Fitting an antibody to a helical Cronobacter protein

How can one binding surface satisfy charged, polar and oily side chains that lie close together on neighboring helices? That is the problem posed by this site on a DUF1311 domain-containing protein from Cronobacter. Every structure and outcome here is computed, and nothing has been measured.

Target: MGTLNDRSQRALKNAFEAKLSEINAFDFTRWWRGTQAQKDQMISTLKKNQAAWLSYRDDYCGLVTTADQGTHAFSENMLSCILNMNSEREKALLAIQPAPAE

Starting antibody Fv: VH: QVQLKESGPGLVAPSQSLSITCTVSGFSLDDARLHWVRQPPGKGLEWLGVIFVLGLAFYNSALMSRVSISKDNSKSQVFLKMKSLQTDDTAMYYCARIGRLFNYDDEDKSYWGQGTSVTVSS VL: QAVVTQESALTTSPGETVTLTCRSSTGAVAAVSYINWVQEKPDHLFTGLIGGFSYQLPGVPARFSGSLIGDKAALTITGAQTEDEAIYFCALQYFFFIVFGGGTKLTVL

Here is the predicted structure of the unmutated complex.
């Protein structure tokens, strides 16, 4: 049985892995002079971008809950911050598309 | 090669302050948060606190009045400071990069320093 | 304030399966927290084994597995080896706060 935090973290990880899989399956020859190196760079950049965003989320939710530390409200406020941030990031991942615009 | 190395004073008198430096290599402090943990002789581990990538720190609530953590990313160093030491603060002190769950393979790896011994004795 | 409880000592033999357990005083360990497992070998050599109850960390031998059994977390060593003689700490991770258990000394004879 998972917690709300566990379900939210799994959903975010699944969305990220689905995006990596989408890019990895994409035929890079559809890009203007597309190369495997260009596709590899998109994948590595997405990985670095996600790692940086996770650090941002943790710092931000730490800021949001600074006054709550040591109180009974800390867990609720930290969890709410993480869930909201993860939901917004899942939407942002959808905007990253390897296919050219029509 | 990820490495963490603690450097501290060894012996400290009661009521004095402790400063320990963790020097890291093989990764950037812009990319990872670091934890401080101690182990009294013959006992288990006690978490002291964590410093995040952008510098926000959180502490063990039992110790937060005495502990502060800071860092200097340009020197690849994280600092533990602890005031009002008593003999029961005698321990091995470690810095560690402890991975966060479900954040991907690089974030899941854990690395510990070898520790530095601190004895509080009059 | 959580108290994390582990067996103080267990003995096993090479090739046997052994299970270490970890319980939090705050009840169900899966509520808003995770259990991690860390191995300490002689000369203060610490190695992370398991994160998030069951995620095996990179480079950890396949014989180590983590699970939930009721309201406890468990570390199972399937086919224990003599080099597995060590102290095993469970760590309750509550967001980015950590509370360690007292450690289980595993003897492999």
């Amino acid at each position: 049985m998972g917690t709300l935090n566990d379900r939210s973290q799994r959903a975010l990880k699944n969305a990220f892995e689905a995006k990596l899989s989408e890019i990895n399956a994409f035929d890079f020859t559809r890009w203007w002079r597309g190369t495997q190196a260009q596709k590899d760079q998109m994948i590595s950049t997405l990985k670095k971008n996600q790692a940086a965003w996770l650090s941002y989320r943790d710092d931000y939710c730490g800021l949001v809950t600074t006054a709550d530390q040591g109180t009974h409200a800390f867990s609720e406020n930290m969890l709410s911050c993480i869930l909201n941030m993860n939901s917004e990031r899942e939407k942002a991942l959808l905007a990253i598309q390897p296919a050219p615009a029509e | 090669q990820v490495q963490l190395k603690e450097s501290g004073p060894g012996l400290v008198a009661p009521s004095q302050s402790l400063s320990i430096t963790c020097t890291v290599s093989g990764f950037s402090l812009d990319d990872a948060r670091l934890h401080w943990v101690r182990q009294p002789p013959g006992k288990g581990l006690e978490w002291l606190g964590v410093i995040f990538v952008l510098g926000l720190a959180f502490y063990n609530s039992a110790l937060m009045s005495r502990v502060s953590i800071s860092k200097d990313n340009s020197k690849s160093q994280v600092f533990l400071k602890m005031k009002s030491l008593q003999t029961d603060d005698t321990a091995m002190y470690y810095c560690a990069r402890i991975g966060r769950l479900f954040n991907y393979d690089d974030e899941d790896k854990s690395y510990w320093g070898q520790g530095t011994s601190v004895t509080v004795s009059s | 304030q959580a108290v994390v409880t582990q067996e103080s000592a267990l003995t096993t033999s090479p090739g046997e399966t052994v299970t270490l357990t970890c319980r939090s005083s705050t009840g169900a360990v899966a509520a808003v927290s995770y259990i991690n497992w860390v191995q300490e070998k002689p000369d203060h050599l610490f190695t992370g084994l398991i994160g998030g109850f069951s995620y095996q960390l990179p480079g950890v031998p396949a014989r180590f597995s983590g699970s939930l059994i009721g309201d406890k977390a468990a570390l199972t060593i399937t086919g224990a080896q003599t080099e597995d003689e060590a102290i095993y700490f469970c760590a309750l991770q509550y967001f980015f706060f950590i509370v360690f258990g007292g450690g289980t000394k595993l003897t492999v004879l």

Numbering is sequential along each chain. Binder residues are marked heavy or light, and all others belong to the target. Each round is compared with the working design, the best so far.

Q: Does light A31D+V32G+Y55N at least match the starting design in predicted affinity?

A: Yes, it surpasses it and becomes the working design. In CDR-L1, light A31 only grazes target T3, whereas D31 hydrogen-bonds to T3 and the backbone of L4 and N5, and rests against L79. Aspartate suits the exposed backbone NH groups at the start of a helix, which may explain the gain, though no mutation is tested alone. Light G32 brushes N5, and light 55 makes no lasting contact either way.

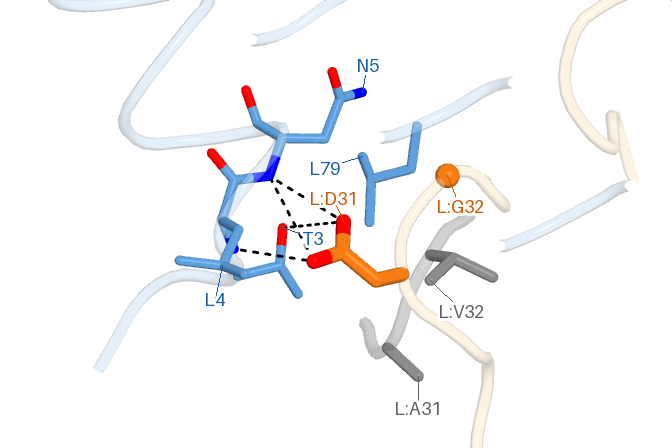
Light A31D+V32G beside target T3, L4, N5 and L79, with old side chains gray, new ones orange and target residues blue. Each close-up shows one of several predicted models, with close polar atoms joined by dashes; the text goes by what most predictions agree on, which may be fewer bonds.

Q: Is heavy F58L tolerated without loss of predicted affinity?

A: Yes, it even improves the prediction and is kept. In CDR-H2, phenylalanine lies against target G62, Q69 and F74, while the smaller leucine just reaches Q69. The contacts do not explain the gain.

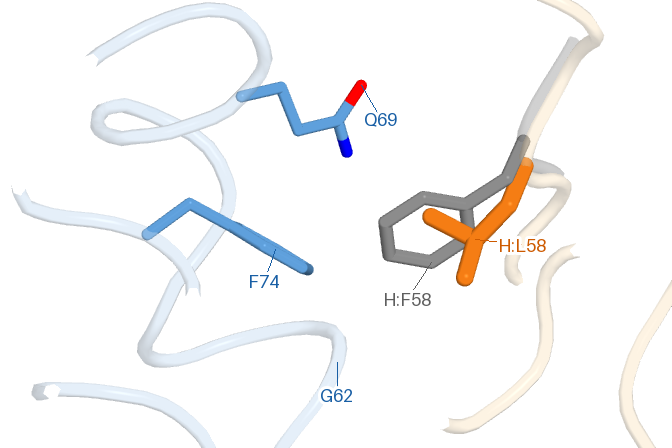
Heavy F58L with target G62, Q69 and F74.

Q: True or false: heavy L54F+Y104D with light F97Y would boost predicted affinity.

A: False; it falls sharply. Heavy D104 gains a salt bridge to target R57, and light Y97 stays on F74. But the pose shifts: heavy 54 trades its backbone hydrogen bond with D59 for contact with G62 and L63, and heavy F52 leaves D58 and D59. Disturbing CDR-H2 probably costs more than the new ion pair returns.

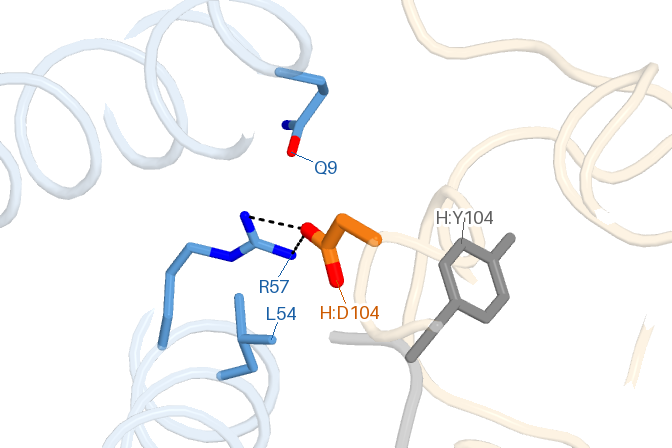
Heavy Y104D with target Q9, L54 and R57, the old binder laid onto the new pose.

Q: Does heavy D31E hold the working design's level of modelled affinity?

A: Yes, it roughly matches it, and the working design stands. Both acids only skim target S55 from CDR-H1, so the extra length seems to find no use.

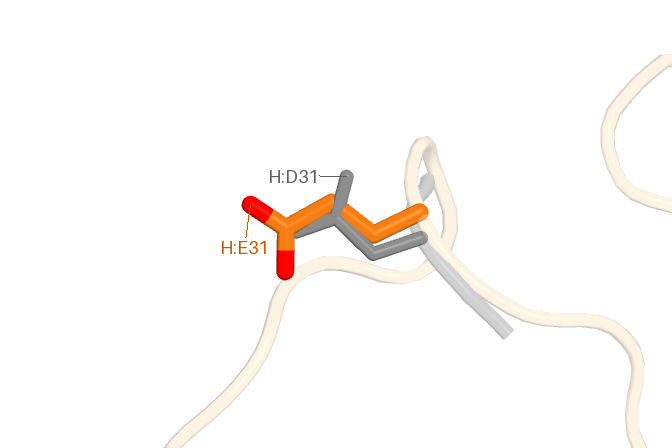
Heavy D31E, with no target residue close enough to draw.

Q: Can heavy F102G with light F96Y+F97R be made without losing predicted affinity?

A: No, affinity is lost. In CDR-H3, heavy G102 swaps packing on target Q9 for a backbone hydrogen bond to N5. In CDR-L3, light Y96 adds a hydrogen bond to D58, and light R97 remains against F74. Removing a ring and placing a charge beside an oily residue may outweigh the new bonds.

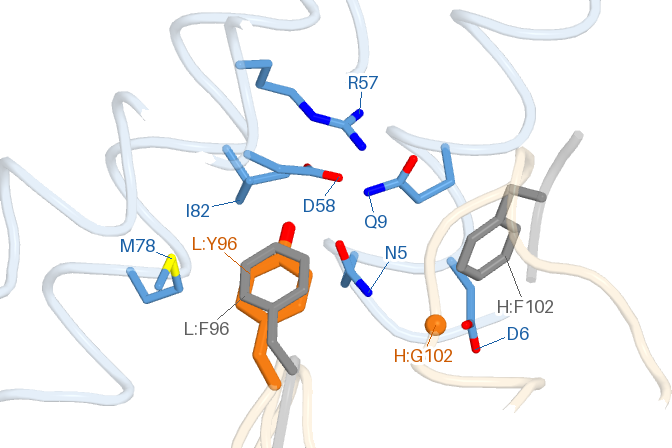
Light F96Y and heavy F102G with target N5, D6, Q9, R57, D58, M78 and I82.

Q: True or false: heavy R100L with light Y94K+F97S would raise computed affinity.

A: False; it goes down. Heavy R100 lies along target L54 and hydrogen-bonds to S55, and leucine does neither. Light K94 and S97 scarcely reach F74, which the old rings covered. Any of these losses could be responsible.

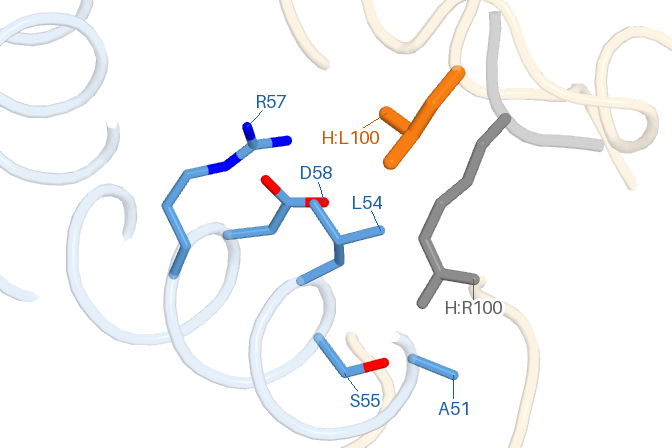
Heavy R100L with target A51, L54, S55, R57 and D58.

Q: Is heavy F52Y+N103M with light F96N predicted to bind at least as well as the working design?

A: No, it falls far short. Light N96 gives up phenylalanine's contacts with target D58 and M78, a plausible cost. Heavy Y52 still sits on D58 and D59, and heavy 103 goes from no lasting contact to grazing D6 and R10. This round cannot apportion the blame.

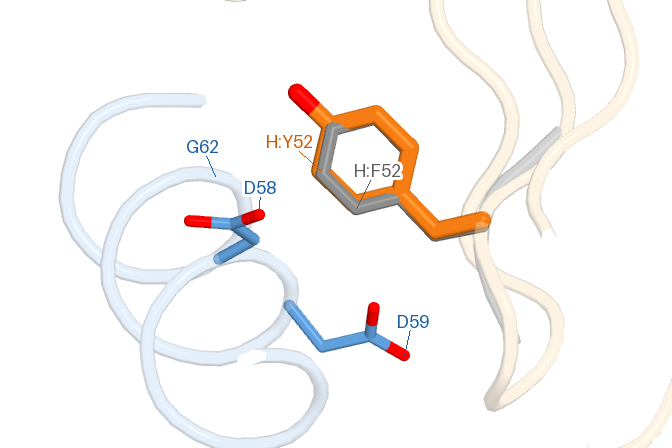
Heavy F52Y with target D58, D59 and G62.

Q: Is heavy Y104W tolerated in the prediction?

A: Yes, with affinity about unchanged, so it is not adopted. Tyrosine only brushes target K13, whereas tryptophan spreads across L12, K13, F16 and L54. Heavy R100 loses its hydrogen bond to S55, perhaps offsetting the added packing.

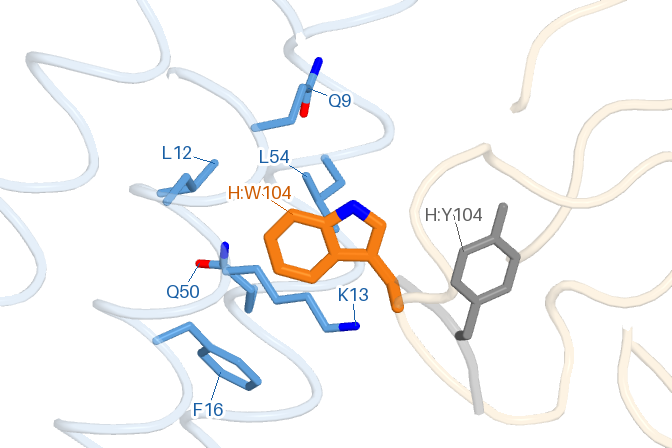
Heavy Y104W with target Q9, L12, K13, F16, Q50 and L54.

Q: True or false: heavy N103Y with light Y34D+F96V would strengthen predicted binding.

A: False; it weakens greatly. Light Y34 hydrogen-bonds to target N5 and D6, while its replacement brings a negative charge near D6, likely repelling it. Light V96 loses D58 and M78, light D31 loses T3, and heavy Y103 adds only a glancing touch on K13.

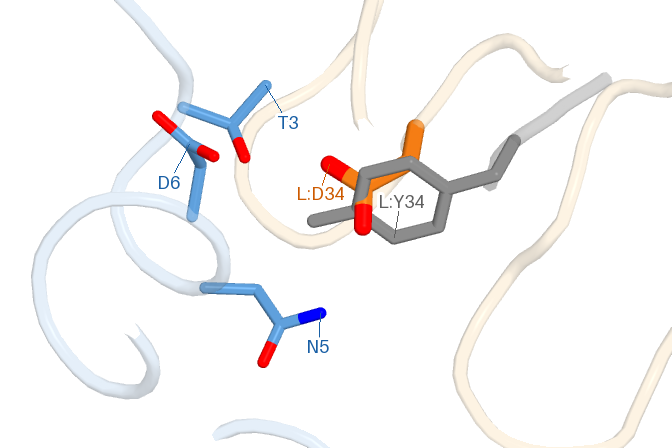
Light Y34D with target T3, N5 and D6.

Q: Does heavy L56T clear the bar set by the working design?

A: Yes, it is predicted to surpass it and is carried forward. Leucine simply rests on target G62. Threonine keeps that contact, adds L63, and hydrogen-bonds to D59 through both backbone and side chain. Nearby, the backbones of heavy G55 and Y59 bond to D59 and Q69. A small hydroxyl-bearing residue appears to help seat the loop around the carboxylate.

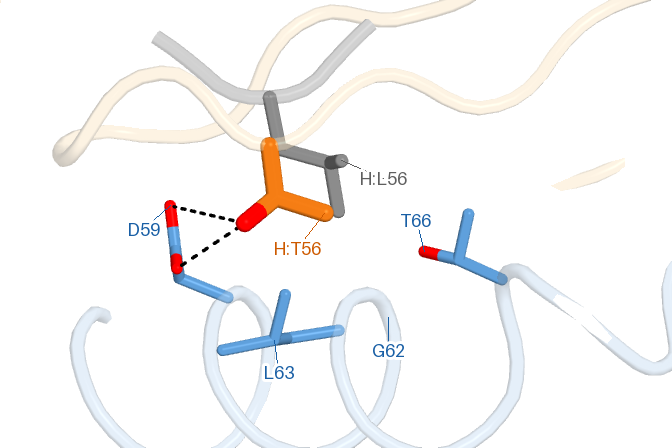
Heavy L56T with target D59, G62, L63 and T66.

Q: Does predicted affinity survive heavy F102Y+Y104W with light F97I?

A: Yes, it improves, and all three are kept. Heavy 104 leaves the patch around target K13 and F16 to lie on Q9 and R10 and hydrogen-bond to the backbone of D6. Heavy Y102 keeps Q9, light I97 keeps F74, and heavy L58 gains Q69 and F74. Heavy Y104W alone made little difference in an earlier background, so the gain may depend on its company.

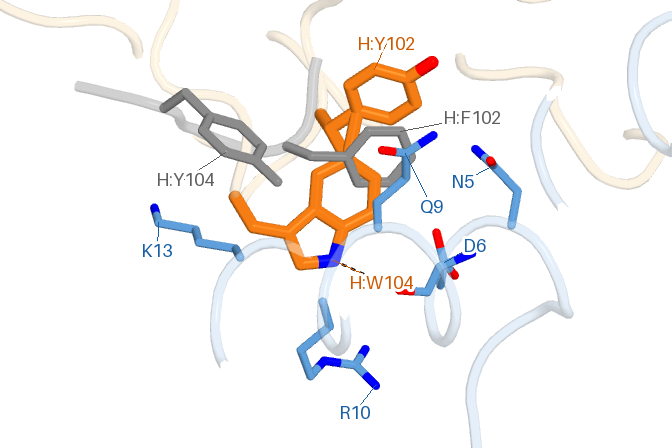
Heavy Y104W+F102Y with target N5, D6, Q9, R10 and K13, the old binder laid onto the new pose.

Q: True or false: heavy F52Y alone would boost modelled affinity.

A: False; it drops steeply. Both rings lie on target D58 and D59, and elsewhere heavy W104 trades R10 for L54. These contacts hardly explain so large a loss, though the hydroxyl may be buried without a good partner. This mutation may also have contributed to the earlier loss that included it.

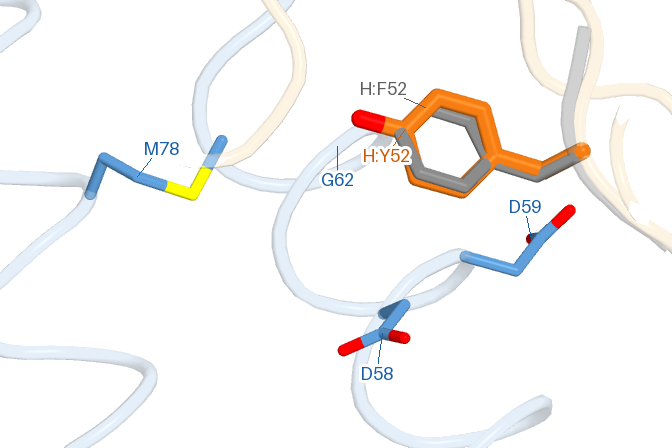
Heavy F52Y with target D58, D59, G62 and M78.

Q: Is heavy T56P+Y59G+R100L expected to bind at least as well as the working design?

A: No, it falls well short. Proline has neither a backbone NH nor a hydroxyl, and the hydrogen bonds from heavy 56 to target D59 vanish, as does that from heavy G55. Heavy L100 forfeits the salt bridge arginine now makes with D58, while heavy G59 retains the backbone bond to Q69. Losing partners for both aspartates is the likely cost.

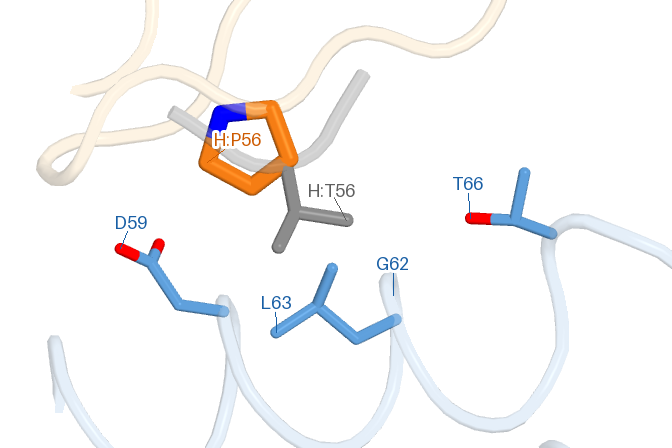
Heavy T56P with target D59, G62, L63 and T66.

Q: Is heavy L54R+L58I with light D31Q tolerated without loss of computed affinity?

A: No, affinity declines. Heavy R54 keeps leucine's contacts with target D59 but forms no salt bridge, and heavy I58 loses G62. Light Q31 retains the backbone bonds to L4 and N5 but drops the hydrogen bond to T3. Small losses may add up.

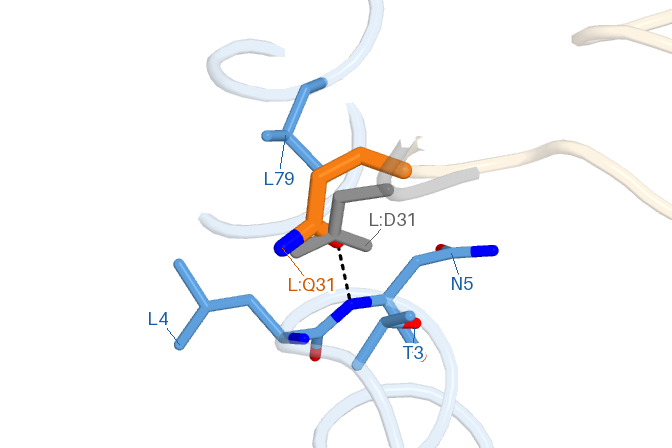
Light D31Q with target T3, L4, N5 and L79.

Q: True or false: heavy A57F+Y102D with light D31E would increase predicted affinity.

A: False; it decreases. Heavy F57 gains packing on target T66, and heavy D102 forms a salt bridge with R57. However, light E31 loses the T3 hydrogen bond just as glutamine did, hinting that length matters there. Heavy L58, M64 and W104 also shed contacts, so the cause is uncertain.

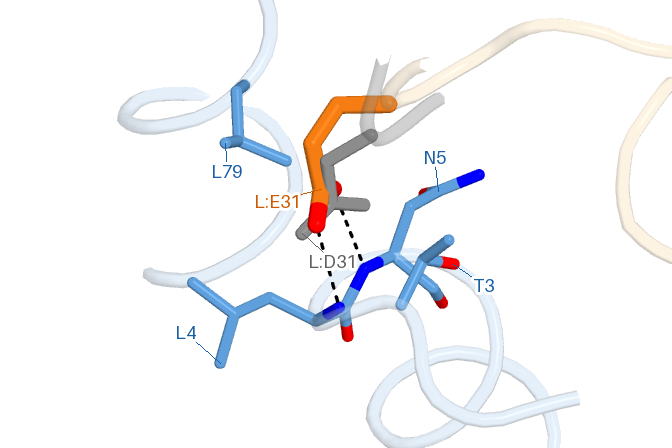
Light D31E with target T3, L4, N5 and L79.

The best design overall carries heavy L56T+F58L+F102Y+Y104W and light A31D+V32G+Y55N+F97I. It is predicted to bind far better than the start, with a confidently modelled interface.

Final design: VH: QVQLKESGPGLVAPSQSLSITCTVSGFSLDDARLHWVRQPPGKGLEWLGVIFVLGTALYNSALMSRVSISKDNSKSQVFLKMKSLQTDDTAMYYCARIGRLYNWDDEDKSYWGQGTSVTVSS VL: QAVVTQESALTTSPGETVTLTCRSSTGAVADGSYINWVQEKPDHLFTGLIGGFSNQLPGVPARFSGSLIGDKAALTITGAQTEDEAIYFCALQYFFIIVFGGGTKLTVL

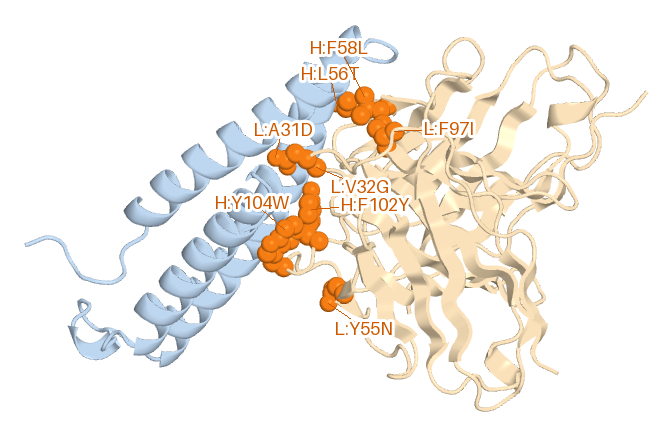
The whole final complex, with the target pale blue, the binder pale orange and side chains that differ from the start as orange spheres.

What does this target want? Around D58 and D59, the predictions favor arginines at heavy 33 and 100, phenylalanine at heavy 52, and hydrogen-bond donors from threonine at heavy 56 and the neighboring backbone. Leucine is preferred to phenylalanine at heavy 58. These preferences at heavy 52, 56 and 58 rest on single mutations.

Less certainly, the predictions favor a short acid at light 31 for target T3 to N5, tyrosine at light 34 for N5 and D6, and aromatics at heavy 102 and 104 around Q9 and R10. The oily patch of F74, M78, L79 and I82 suits rings at light 94 to 96 and isoleucine at light 97.

The clearest thing to avoid is tyrosine at heavy 52. Combined mutations also caution against proline at heavy 56, an acid facing target D6, and small or charged replacements for the CDR-L3 rings. A new salt bridge to R57 is no guarantee of a better prediction.